The starting design is a 124-residue nanobody, modelled against a DUF4180 domain-containing protein from Bacteroidota, which it meets mainly through its CDR2 and CDR3 loops.

Target sequence: MEFIEHKTKNGLVVEVKTDLVLKELQDFIDILGNAYYLGANGIVVQSQDLHNDFFELKTKLAGEILQKFSNYRQKLAIIGNYDNIESKSLNDFIRESNKFGNILFVSCLEDAFVSLQ

Starting nanobody: QVQLVESGGGLVQAGGSLRLSCAASRRTSDFAYMAWFRQAPGKEREFVAKINVILNTATYGDSVKGRFTISRDKGKNTVYLQMDSLKPEDTAVYYCAASKEFSTGNIPSEYDYWGQGTQVTVSS

Folding the sequences together gives this model.
């Protein structure tokens, strides 16, 4: 797992590069710890690096991760394509999270930098 | 036990179309990715397309981009490959595959379950 640092107007953003699937809460706790050590003001991951359990809301994984990022006062941007989701509950979760949550669903790295302000 | 069964293969003239189906014995939402691979005689299995079963996002091999479309049927345990503008080079056995875990390399070893294959033959 590698952490790429991006200096932005609003501070340091850390991009996570990994060949491993991010599949459980502990993986995100580890990311939070590394981001804290680096002094990050935001964290970026790719949606293809997440286990589908994150997007399956009945597992409650996304909710647990959201709570951890809130407790650490840290934001996460997840880069992906969200245009073709059929689940209404997942679409609603993404919409609400983008308005008020610490997890942001964006389409590219540039949008992540804007949204993580 | 997971079973994947392909259908829809056959003989078609160049420029024509075929639609392959892959029926799964379990809900496709039990997987992370479903994919199509193909193998021509004497060649290695080649990645064709994959779909994330929750996000419905697709990735294609370079040789089929713009001509093939992978899709998943709502509420059914089925994945499709719509193959348009077929060329003789598309002649191969087409395999359906599925993975429970993350799959990023577009290589056969990252898939846990395989169908028996369906033959597609494109004549000139």

Every structure and outcome here comes from computational prediction, not from an assay. Residues are numbered sequentially along each chain, without an antibody numbering scheme.

In CDR2, binder Ile54 and Leu55 lie against target Phe55, while Asn56 and Thr57 reach the target loop bearing Asn81 and Asn84. Each chain has an Asn52, and the two share a hydrogen bond. In CDR3, binder Glu101 and Phe102 meet the surface around target Val21 and His51. Outside these loops, binder Ala32 touches target Asn52, and framework Lys74 touches target Glu86.

The first variant, Asn56Lys, replaces a side chain that rests on target Asn84 and hydrogen-bonds to its backbone. With lysine installed, the nanobody is predicted to be an inferior binder. No reliable pose emerges, but the longer side chain may be unable to keep that bond.

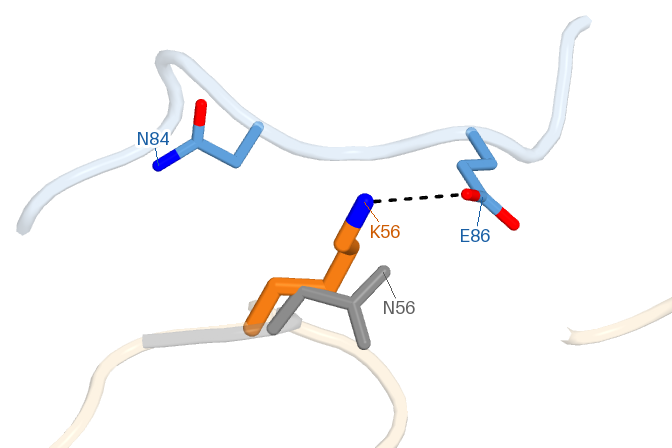
Asn56Lys, with the old side chain in gray, the new one in orange, and target Asn84 and Glu86 in blue. Throughout, dashed lines are the polar contacts of just the one model drawn; the text follows the consensus of the predictions, so the two can differ.

Glu101Val removes the carboxylate that hydrogen-bonds to target His51. It yields a binder expected to grip less firmly than the starting design. The complex cannot be modelled with confidence, though valine's side chain has no means of making such a bond.

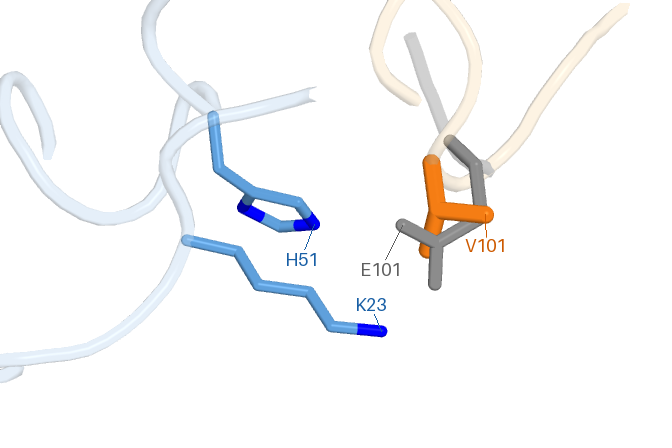
Glu101Val, laid onto the earlier design's pose, with target Lys23 and His51.

Leu55Trp enlarges a residue lying against target Phe55 and Ile85. The replacement likely disfavors complex formation. The binder's placement becomes uncertain, perhaps because the indole is too bulky for this hydrophobic patch.

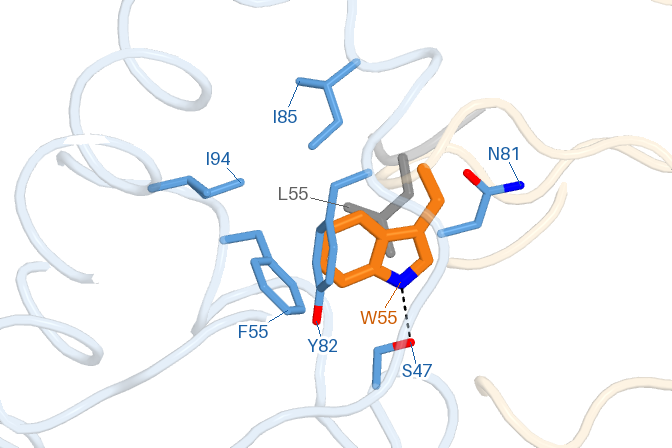
Leu55Trp among target residues including Phe55, Tyr82 and Ile85.

Glu101Lys reverses the charge of the residue bonded to target His51. Per the model, it probably impairs recognition of the target. There is no dependable pose, but lysine, like valine, lacks a side-chain hydrogen-bond acceptor, which suggests a common cause.

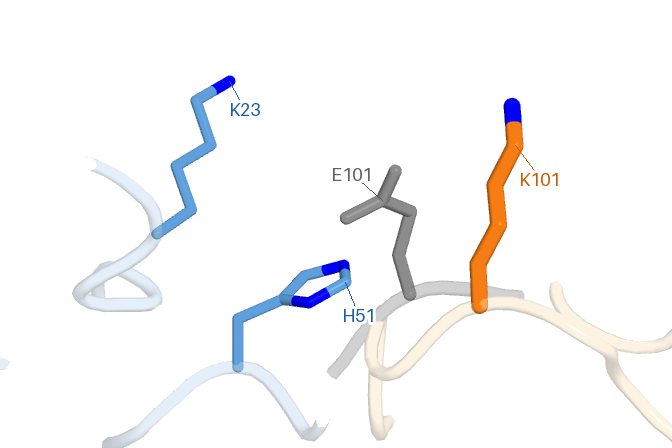
Glu101Lys beside target Lys23 and His51.

Thr57Ser trims a methyl group from the residue touching target Asn81. With serine installed, the nanobody is predicted to be a superior binder, and it becomes the working design, the basis for comparison until bettered. Serine still touches target Asn81, while binder Lys74 leaves target Glu86; these contacts do not explain the gain.

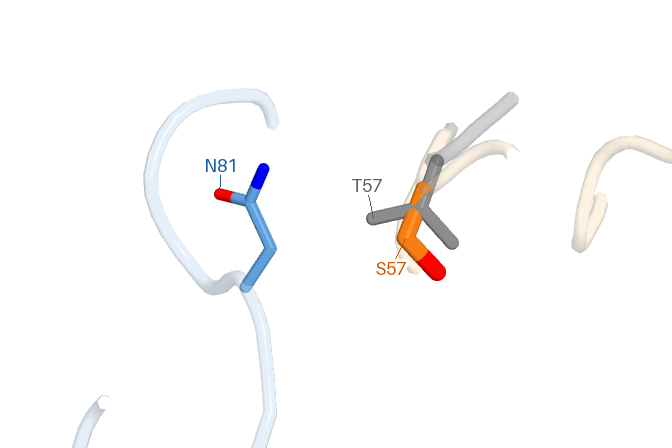
Thr57Ser beside target Asn81.

Ser57Gln/Phe102Val changes both the serine at target Asn81 and the ring that spans target Val21 and Gln48 through His51. The pair yields a binder expected to grip far less firmly than the working design. No trustworthy pose results, and neither replacement can be blamed alone.

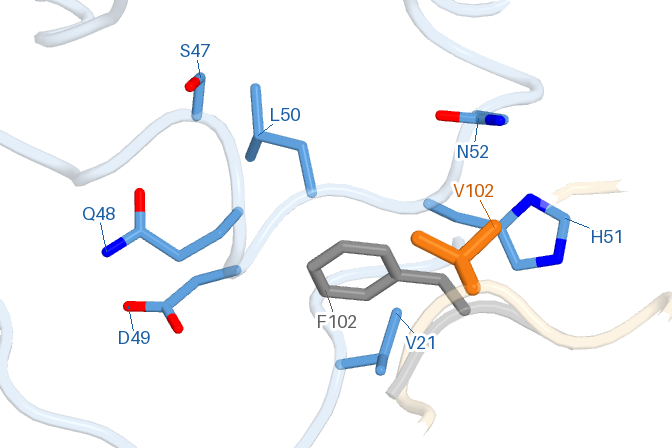
Phe102Val with target Val21 and Ser47 through Asn52.

Phe102Thr exchanges the same ring for a small, hydroxyl-bearing side chain. This likely favors complex formation, and Thr102 joins Ser57 in the working design. Threonine touches only target Val21, and binder Thr104 loses a contact with target Asp49. The contacts offer no clear reason for the gain, although a polar residue may suit this largely polar surface.

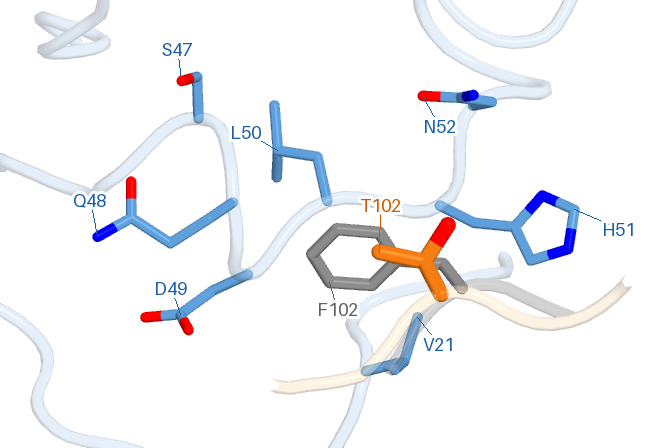
Phe102Thr with target Val21 and Ser47 through Asn52.

Ile54Asn puts an amide where isoleucine lies against target Asn52 and Phe55. Per the model, it probably impairs recognition severely. The binder cannot be placed reliably; lost hydrophobic contact with the target's phenyl ring is a plausible cause.

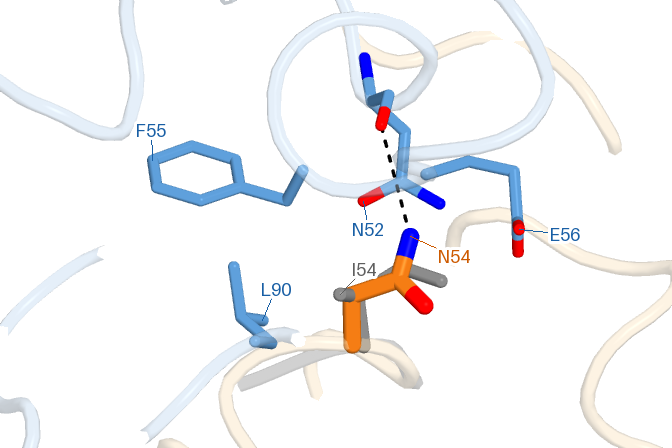
Ile54Asn with target Asn52, Phe55, Glu56 and Leu90.

Asn52Arg/Gly105Arg replaces the binder asparagine bonded to target Asn52, along with a CDR3 glycine that has no lasting target contact. With both arginines installed, the nanobody is predicted to be a far superior binder, and both are carried forward. Arg52 hydrogen-bonds to target Asn52 and the backbones of Ser47 and Leu50, and lies against target Phe55, whereas Arg105 finds no regular partner. Framework Arg72 gains a salt bridge to target Glu86, binder Thr104 regains target Asp49, and binder Ala32 loses its backbone bond to target Asn52. The contacts point to Arg52, but this variant cannot separate the two replacements.

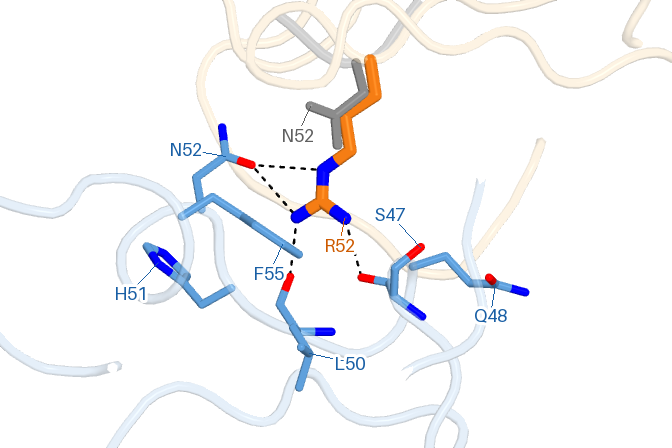
Binder Asn52Arg among target residues including Ser47, Leu50, Asn52 and Phe55.

Leu55Val shortens a side chain that now touches target Phe55, Tyr82 and Ile85. It yields a binder expected to hold the target less firmly. Valine keeps target Phe55 and Ile85 but loses Tyr82, apparently for want of reach.

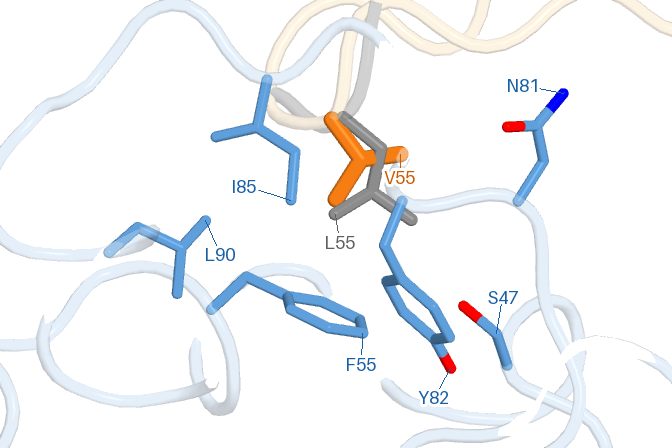
Leu55Val among target residues including Phe55, Tyr82 and Ile85.

Leu55Ala leaves just a methyl group facing that patch. It likely disfavors complex formation strongly. Although the pose is uncertain, the series suggests a size optimum near leucine, with valine and alanine offering progressively too little and tryptophan too much.

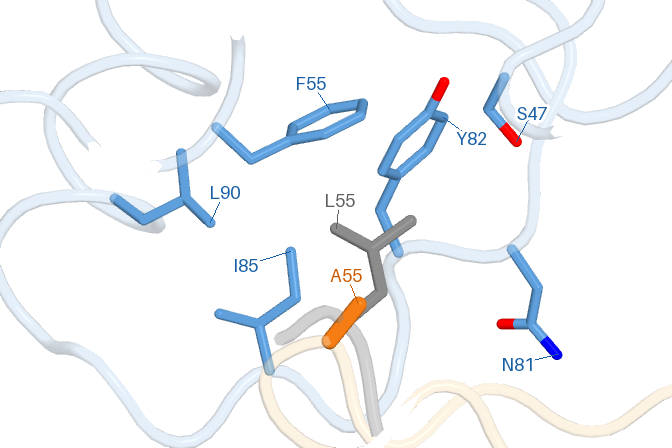
Leu55Ala, laid onto the earlier design's pose, with target residues including Phe55, Tyr82 and Ile85.

Asn56Phe substitutes a ring for the amide bonded to the backbone of target Asn84. Per the model, recognition probably suffers. Phenylalanine still rests on that residue but cannot form the bond, a loss that new contacts from binder Glu101 to target His51 and binder Thr104 to target Asp19 seemingly do not offset.

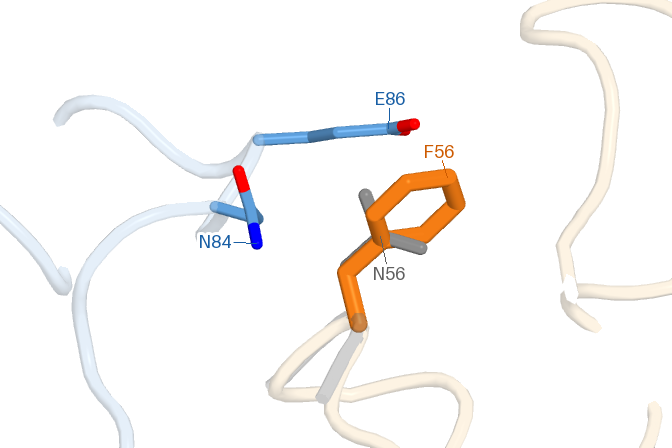
Asn56Phe beside target Asn84 and Glu86.

Ile54His alters a residue now lying against target Phe55 and Glu56. With histidine installed, the nanobody is predicted to be a far inferior binder. Histidine keeps those contacts and hydrogen-bonds to target Asn52 and Glu56. However, binder Arg52 loses its bond to target Asn52, and binder Thr104 loses target Asp19 and Asp49. The new bonds may come at the expense of a better arrangement.

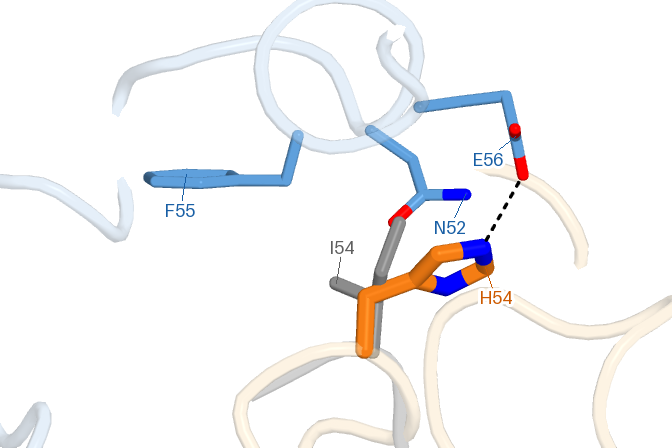
Ile54His with target Asn52, Phe55 and Glu56.

Asn56Lys/Thr102Leu replaces the amide bonded to target Asn84 and a threonine that by now touches target Val21 and His51 and bonds to the backbone of target Asn52. The resulting binder is expected to grip far less firmly. Lys56 forms a salt bridge with target Glu86 and Leu102 preserves threonine's packing, but both backbone bonds vanish, as do binder Thr104's contacts with target Asp19 and Asp49. The lost bonds probably outweigh the new charge pair, though each replacement's share is unknown.

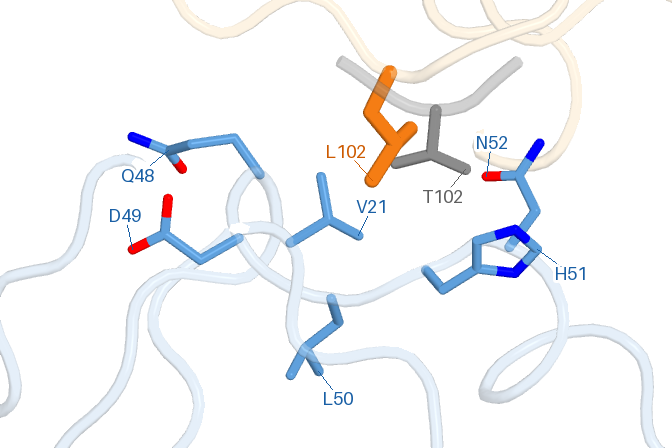
Thr102Leu with target Val21 and Gln48 through Asn52.

Ile54Tyr brings a phenol to the position touching target Phe55 and Glu56. It likely disfavors complex formation by a wide margin. Tyrosine meets target Asn52 and Glu56 but misses Phe55, and binder Thr104 again loses its partners. Taken with asparagine and histidine, this suggests that the site prefers a compact aliphatic group.

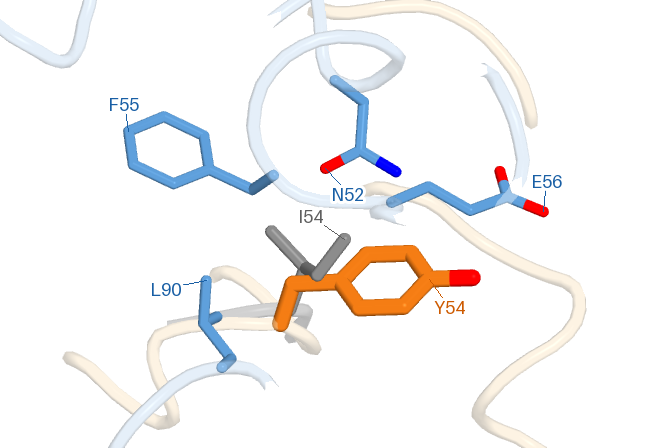
Ile54Tyr with target Asn52, Phe55, Glu56 and Leu90.

Arg52Gln shortens and neutralizes the side chain that engages target Ser47, Leu50, Asn52 and Phe55. Per the model, recognition is probably greatly impaired. Glutamine only grazes the target, binder Ser57 leaves target Asn81, and binder Thr102 loses its bond to the target backbone. Since Arg105 is still present, Arg52 appears important in its own right, presumably for its reach and multiple hydrogen-bond donors.

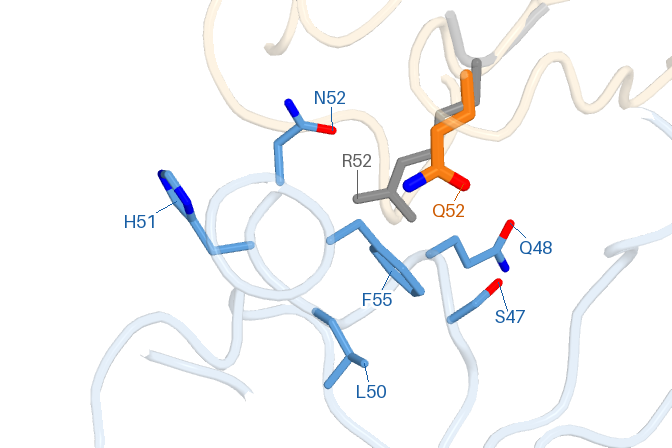
Arg52Gln among target residues including Ser47, Leu50, Asn52 and Phe55.

Thr104Asn changes a residue that bonds to the backbone of target Asp19 and touches target Asp49. With asparagine installed, the nanobody is predicted to be a superior binder, and the replacement is kept. Asn104 hydrogen-bonds to target Asp49 and the backbone of Thr18 while lying against target Val21, Gln48 and Asp49, and binder Glu101 regains target His51. The amide probably helps by bridging a target loop and a neighboring helix.

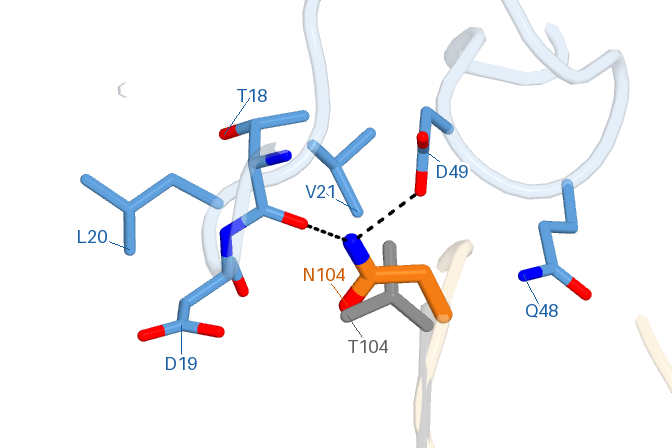
Thr104Asn with target Thr18 through Val21, Gln48 and Asp49.

The best design overall is Asn52Arg/Thr57Ser/Phe102Thr/Thr104Asn/Gly105Arg. Its interface is modelled with confidence, and it is predicted to bind far better than the starting design.

Final nanobody: QVQLVESGGGLVQAGGSLRLSCAASRRTSDFAYMAWFRQAPGKEREFVAKIRVILNSATYGDSVKGRFTISRDKGKNTVYLQMDSLKPEDTAVYYCAASKETSNRNIPSEYDYWGQGTQVTVSS

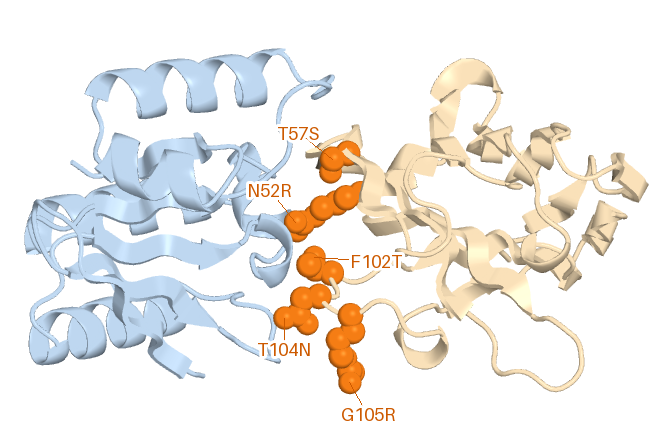
The whole final complex, with the target in pale blue, the binder in pale orange, and side chains that differ from the start as orange spheres.

For this target, the predictions favor a small hydrophobic core surrounded by hydrogen bonds, many of them to the target backbone. In CDR2, they favor aliphatic Ile54 and Leu55 against target Phe55, the long donor Arg52 reaching target Ser47 and Leu50, the amide of Asn56 at target Asn84, and a small serine at position 57. In CDR3, they favor polar side chains: Glu101 at target His51, Thr102 at the backbone of target Asn52, and Asn104 between target Thr18 and Asp49. Framework Arg72 and Lys74 form salt bridges with target Glu86, but their value, like that of binder Arg105, is untested in isolation. The predictions argue against polar or aromatic residues at binder position 54, smaller or much larger ones at 55, and replacements that give up the hydrogen bonds at 52, 56 or 101, even when new contacts appear in exchange.